The starting design was a nanobody directed at ThiS, a bacterial thiamine biosynthesis protein, and it sat against its target using all three CDR loops and one face of its framework.

Target sequence: MLVYVNGRQQEVPEGSTVADLINLLEVQPRRIAVERNRQLVRRAAFADTSLAPEDRIEIVTLVGGG

Starting nanobody: QVQLVETGGGLVQPGGSLRLSCTASGFTFSEYIMFWVRQAPGKGLEWLSSIGIDPSDTSYADSVKGRFTISRDNAKNTLYLQMNSLQPDDTAVYFCAREPGPDEKDGGLYWGQGTQVTVSS

Co-folded model of the target and the binder:
């Protein structure tokens, strides 16, 4: 199925979660905020948030602080 | 368990000021980088400011530089955001967030519940 990650199409297996999507990204993430369809996905919900076709996922990296 | 609780939101007129507080518990507050992030109605998350383990190590988004000041009081486990010269487009839910721990491989932040700030005449 296709979703959008930061405005780019991304193919993911059916039944994938936000956690599965993060693992598909080859760069080990640090200090990320995740939105699904303009809703904050909290870290505790990464494994429990199922993706749907055409979902719009934003992964925002925060900066600064040392 | 990590807990962050924001307070200090409310209704304010344009040009006004508010001070947000974020009270932390369940972790050693002084050892973590902290952030303020907001989400306006129908918009994505916007990073506003970061503060380091050294409280003088601060960063700001261009949209708030000169108007907002991040600070922390490690003795009170509290993060602050002083917001001045508020305008209607500052209307949003404001979240404090903590950086991930070294063992948290997903890179995800910890979030408070958010506090609503509404700037309207």

Residues are numbered sequentially along each chain. CDR3 lay among the target's Arg30, Arg31 and Arg43, meeting them with acidic side chains. The binder's Phe35, Trp47 and Leu109 gathered around target Leu62, while CDR1 and CDR2 lined the target's glycine-rich tail. All structures and changes in binding described here were computed, not measured. Each variant was compared with its parent, the best design up to that point.

The first variant had methionine in place of Ser50, a CDR2 residue that hydrogen-bonded to the backbone of target Val63 and rested against Gly64. It came out far behind in the prediction, with no reliable binding pose. Methionine cannot replace that hydrogen bond and was probably too long to fit beside the tail.

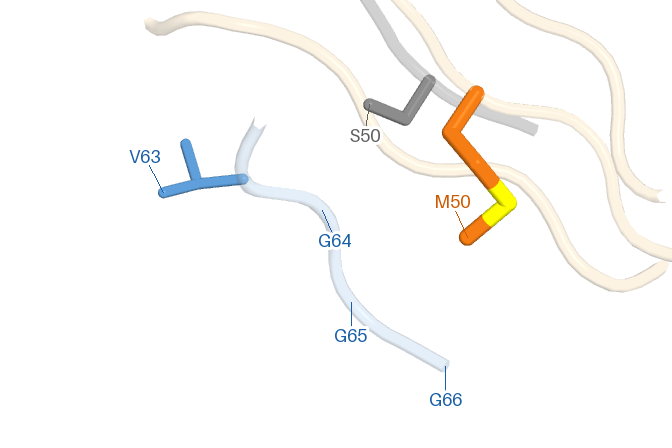
Methionine (orange) in place of Ser50 (gray), with target Val63 through Gly66 in blue. Throughout, dashed lines are the polar contacts of just the one model drawn; a bond that most other predictions lack is treated as absent in the text.

Asparagine in place of Asp57 was paired with threonine in place of Asp106. In CDR2, Asp57 had touched target Gly65; in CDR3, Asp106 had formed a salt bridge with target Arg43 and leaned on Phe46. The pair came out ahead and became the parent. Asn57 added a hydrogen bond to the Gly65 backbone. Thr106 gave up the salt bridge but bonded through its backbone to Arg30 and Arg43, and neighboring loop contacts shifted toward Arg30. Either mutation could have supplied the gain.

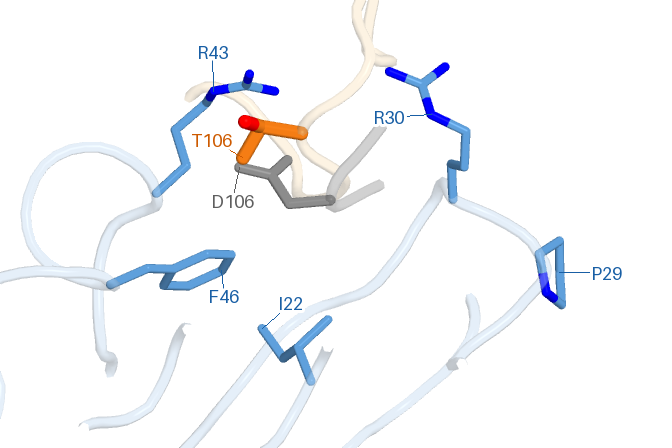
Threonine in place of Asp106, near target Arg30, Arg43 and Phe46.

Another variant put aspartate in place of both Lys105, which grazed target Arg30, and Thr106, with its bonds to Arg30 and Arg43. The prediction placed it about level with the parent, which was kept. The Arg43 salt bridge returned while several Arg30 contacts disappeared, suggesting two loop arrangements of similar merit.

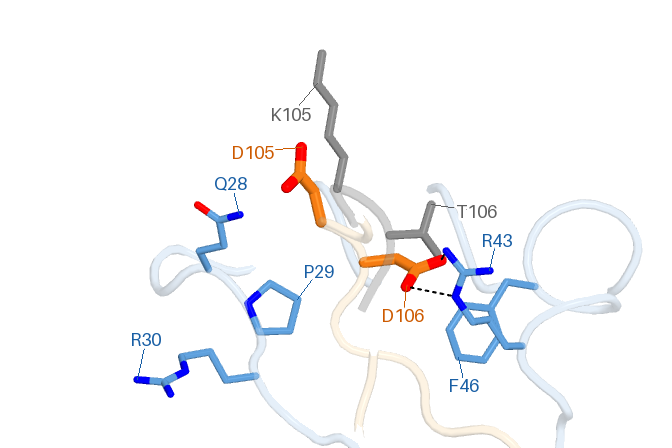
Aspartates in place of Lys105 and Thr106, with target Gln28, Pro29, Arg30, Arg43 and Phe46.

Serine in place of Glu99, the CDR3 salt-bridge partner of target Arg31, was combined with glutamine in place of the peripheral Lys105. This variant fell behind. Neither new residue held a steady contact, and two backbone hydrogen bonds to target Arg30 vanished. The missing charge pair was the likelier cause, although the mutations were not separated.

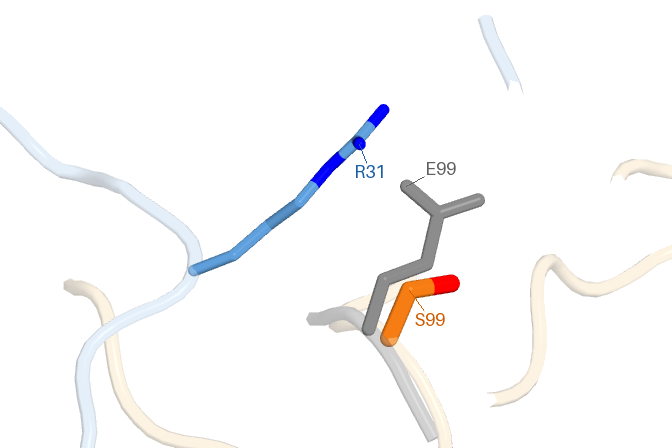
Serine in place of Glu99, beside target Arg31.

Tryptophan in place of Gly108 changed a CDR3 residue that bonded through its backbone to the target's Arg30 and Arg43. The design came out far behind and could not be placed with confidence. A loop running so close to the target probably left no room for an indole ring.

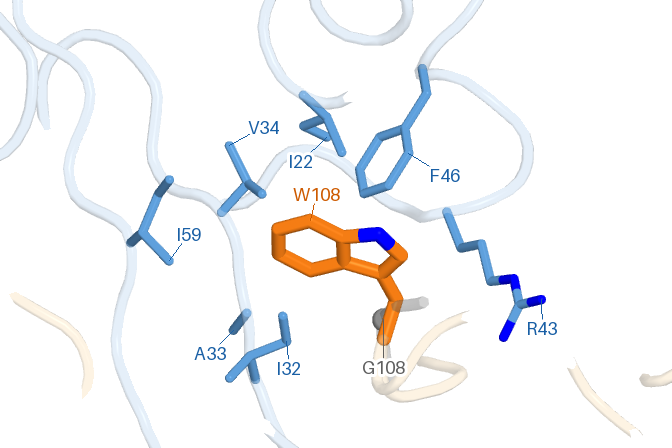
Tryptophan in place of Gly108, with target residues including Ile32, Arg43 and Phe46.

Isoleucine in place of Thr106 came together with phenylalanine in place of Leu109. Thr106 had engaged target Arg30 and Arg43, while Leu109 nestled among Arg31, Ile32 and Leu62 and shared a backbone hydrogen bond with Ile32. The prediction put this variant far behind, without a dependable pose. Crowding by the ring was plausible, but this pair alone could not assign the loss.

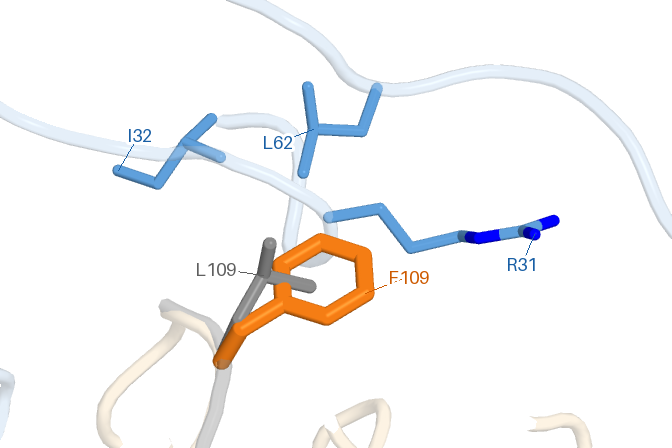
Phenylalanine in place of Leu109, among target Arg31, Ile32 and Leu62.

In CDR2, glycine in place of Ile51 accompanied valine in place of Asn57. Ile51 had only brushed target Gly65, whereas Asn57 hydrogen-bonded to it. The result was about even, and the parent stayed. Val57 still lay against Gly65 without the hydrogen bond, so that bond appeared dispensable.

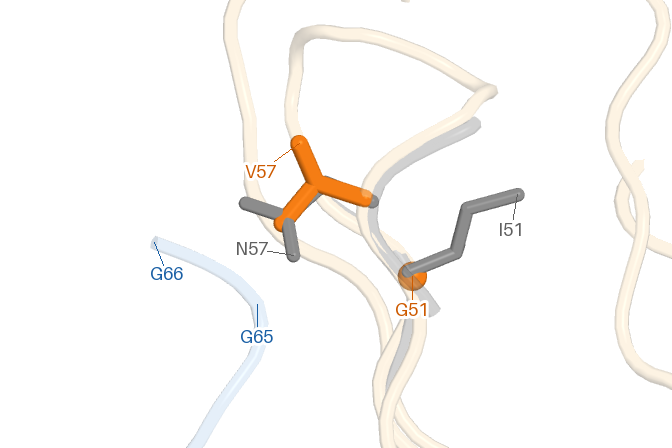
Valine in place of Asn57 and glycine in place of Ile51, near target Gly65 and Gly66.

Tyrosine in place of Phe35 added a hydroxyl to a CDR1 ring seated against target Arg31 and Leu62. It came out far behind in the prediction. The ring kept Leu62 but lost Arg31, and CDR3 shed contacts with Arg30 and Arg31. The hydroxyl may have been hard to accommodate, disturbing the adjacent loop.

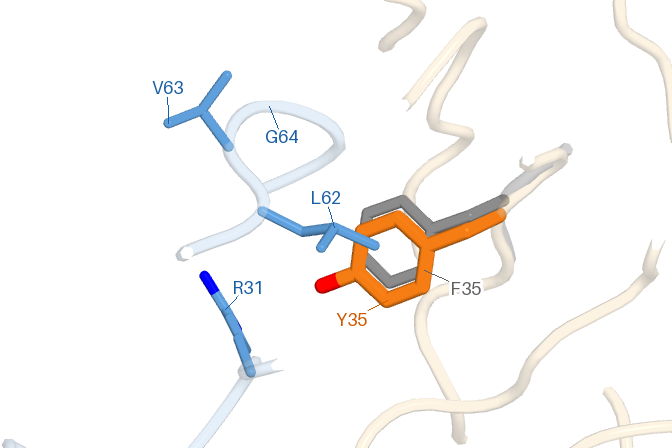
Tyrosine in place of Phe35, with target Arg31, Leu62, Val63 and Gly64.

The same contact with target Arg31 and Leu62 was altered by histidine in place of Phe35, alongside aspartate in place of Lys105, at the edge of target Arg30. The variant finished far behind, and no trustworthy pose emerged. Since Asp105 had appeared in a level variant, histidine was the more probable cause; like tyrosine, it brought polarity to a site that seemed to prefer a plain hydrocarbon ring.

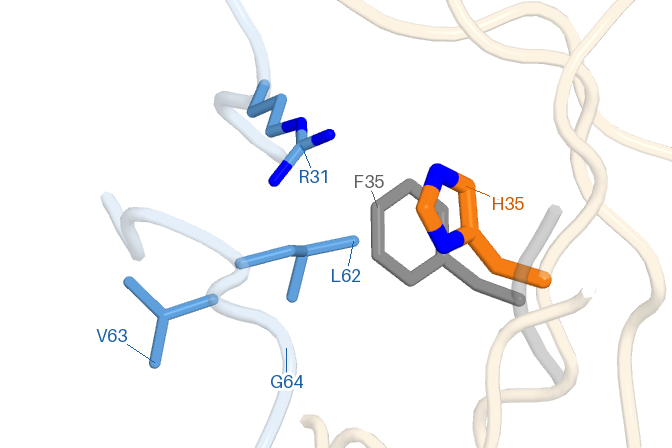
Histidine in place of Phe35, with target Arg31 and Leu62 through Gly64.

Leucine in place of Ser59, a CDR2 residue skimming target Gly64 and Gly65, was joined by tryptophan in place of Leu109, the neighbor of target Arg31, Ile32 and Leu62. This combination landed far behind, its pose uncertain. The bulky indole was the natural suspect, though Leu59 might have contributed.

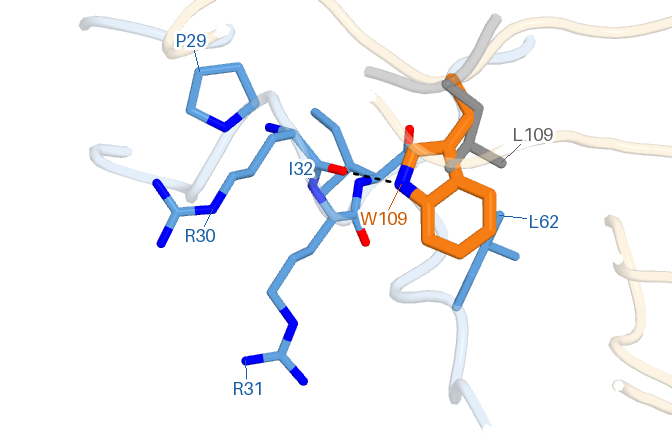
Tryptophan in place of Leu109, with target Pro29 through Ile32 and Leu62.

Phenylalanine in place of Leu109 was then tried alone, in the same niche between target Arg31, Ile32 and Leu62. It came out far behind, again with no reliable placement. This mutation was therefore enough to explain the earlier loss with Ile106, and both aromatic replacements pointed to a space sized for leucine.

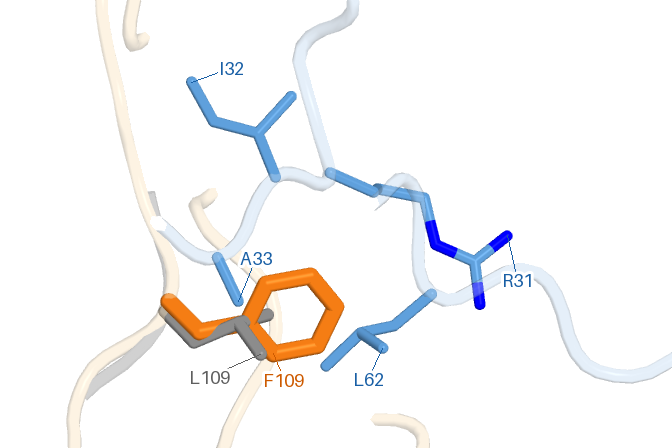
Phenylalanine in place of Leu109, beside target Arg31, Ile32, Ala33 and Leu62.

Valine in place of Ile33 shortened a CDR1 side chain that lay against target Gly65. The prediction put it ahead, and it was carried forward. Val33 kept Gly65 and also met target Arg31, although binder Gly101 lost its hydrogen bond to Arg30. Removing one carbon perhaps let the surfaces settle more closely.

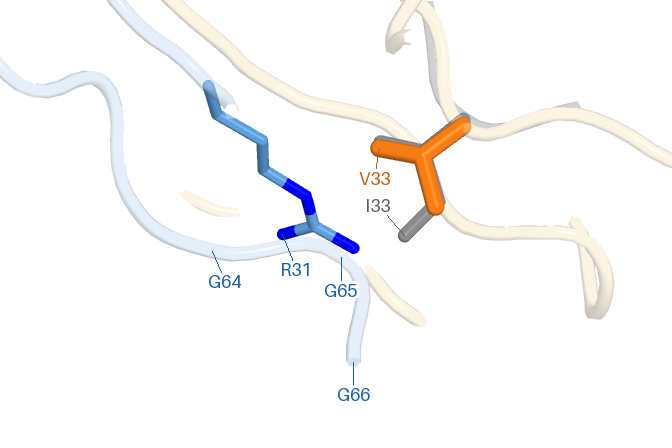
Valine in place of Ile33, with target Arg31 and Gly64 through Gly66.

Tryptophan in place of Glu99 changed the residue that lay along target Arg31 and paired with its charge. The variant came out far behind and lacked a credible pose. Like serine, tryptophan removed the charge, and its bulk may explain the greater loss.

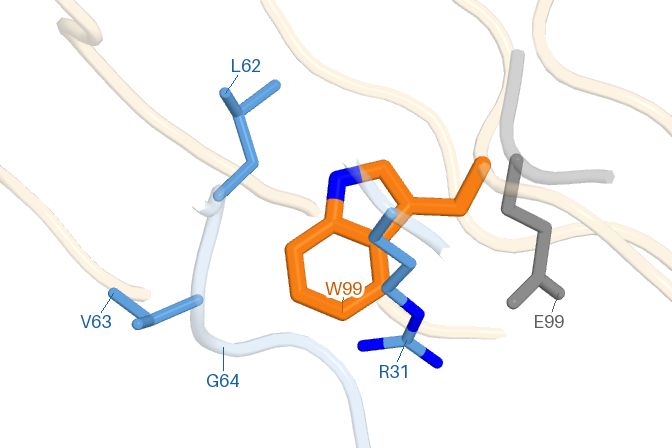
Tryptophan in place of Glu99, laid onto the parent's pose, with target Arg31 and Leu62 through Gly64.

Tyrosine in place of Gly52 in CDR2 was coupled with glutamine in place of Gly107 in CDR3. Both glycines had made only glancing contacts, the former with target Gly65 and the latter with Arg30, Ile32, Arg43 and Phe46. Together the mutations came out behind. Gln107 hydrogen-bonded to the backbones of target Val27 and Pro29, and Tyr52 reached Gly64. However, binder Val33 and Phe35 lost Arg31, and Ser50 lost Gly64, suggesting that the tyrosine had wedged this region apart.

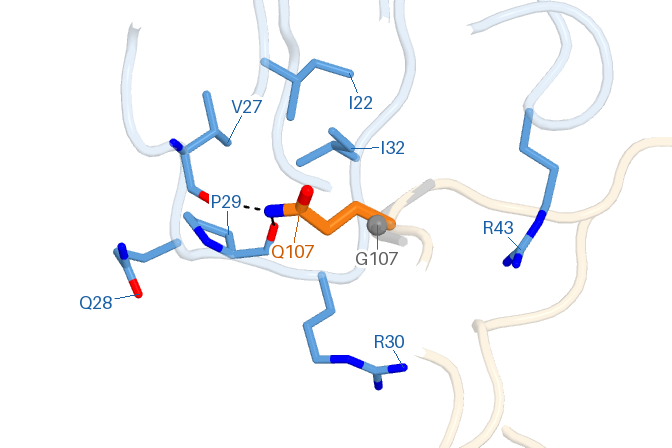
Glutamine in place of Gly107, with target residues including Val27, Pro29, Arg30 and Ile32.

Serine in place of Val33 put a small polar group where valine had touched target Arg31 and Gly65. The prediction left it far behind. Ser33 hydrogen-bonded to the Gly65 backbone but gave up both packing contacts, which implied that nonpolar surface mattered more here than an extra bond.

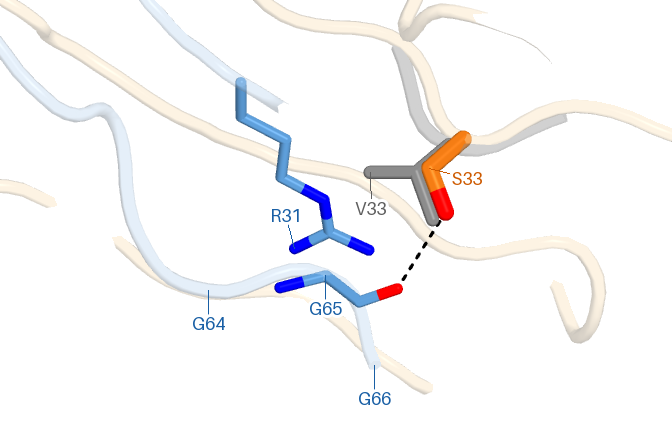
Serine in place of Val33, with target Arg31 and Gly64 through Gly66.

Glutamine in place of the lightly engaged Gly107 was also combined with leucine in place of Ile53, a CDR2 residue at the fringe of target Gly65. This variant came out ahead in the prediction and was adopted. Gln107 again bonded to target Val27 and Pro29 and rested on Arg30 and Ile32, now with the CDR1 contacts intact. Binder Gly101 regained its bond to Arg30, while Phe95 lost target Leu40. Because Leu53 remained marginal, glutamine was the likelier source of the gain, though it was never tested alone.

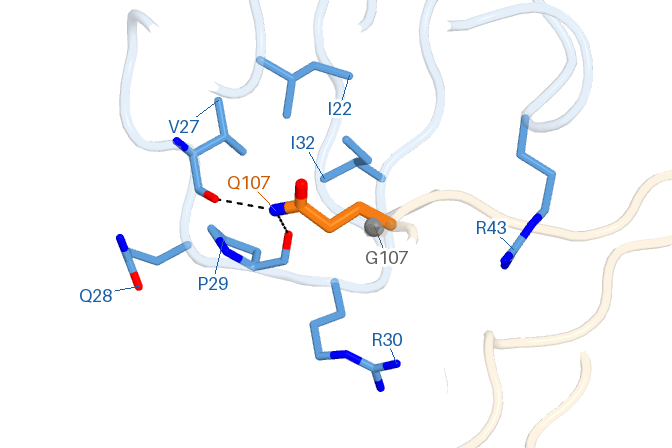
Glutamine in place of Gly107, beside target Val27 through Arg30, Ile32 and Arg43.

That variant was the best overall and came out far ahead of the start, with a confidently predicted interface. It differed from the start by Val33, Leu53, Asn57, Thr106 and Gln107.

Final nanobody: QVQLVETGGGLVQPGGSLRLSCTASGFTFSEYVMFWVRQAPGKGLEWLSSIGLDPSNTSYADSVKGRFTISRDNAKNTLYLQMNSLQPDDTAVYFCAREPGPDEKTQGLYWGQGTQVTVSS

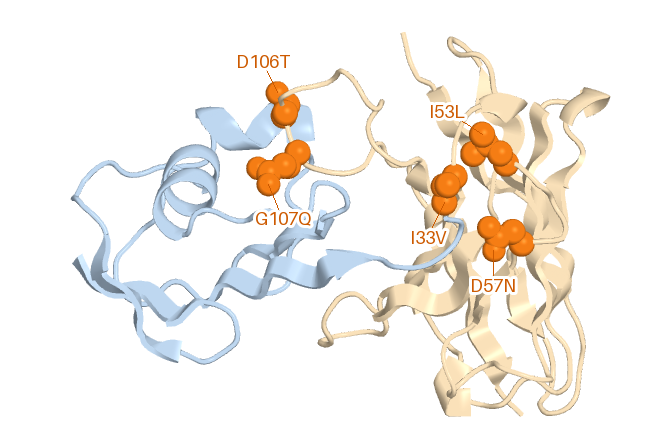
The final complex, with the target pale blue, the binder pale orange and the mutated side chains as orange spheres.

Against ThiS, the predictions favored close nonpolar packing around target Arg31, Leu62 and the tail, supplied by valine at binder position 33, phenylalanine at 35 and leucine at 109. They also favored glutamate at 99 to pair with Arg31, serine at 50 to bond to the tail's backbone, glycine at 108 and probably glutamine at 107. Positions 57, 105 and 106 appeared more tolerant. The changes to avoid were polar replacements at 33 or 35, loss of the charge at 99, and added bulk at 50, 108, 109 and probably 52.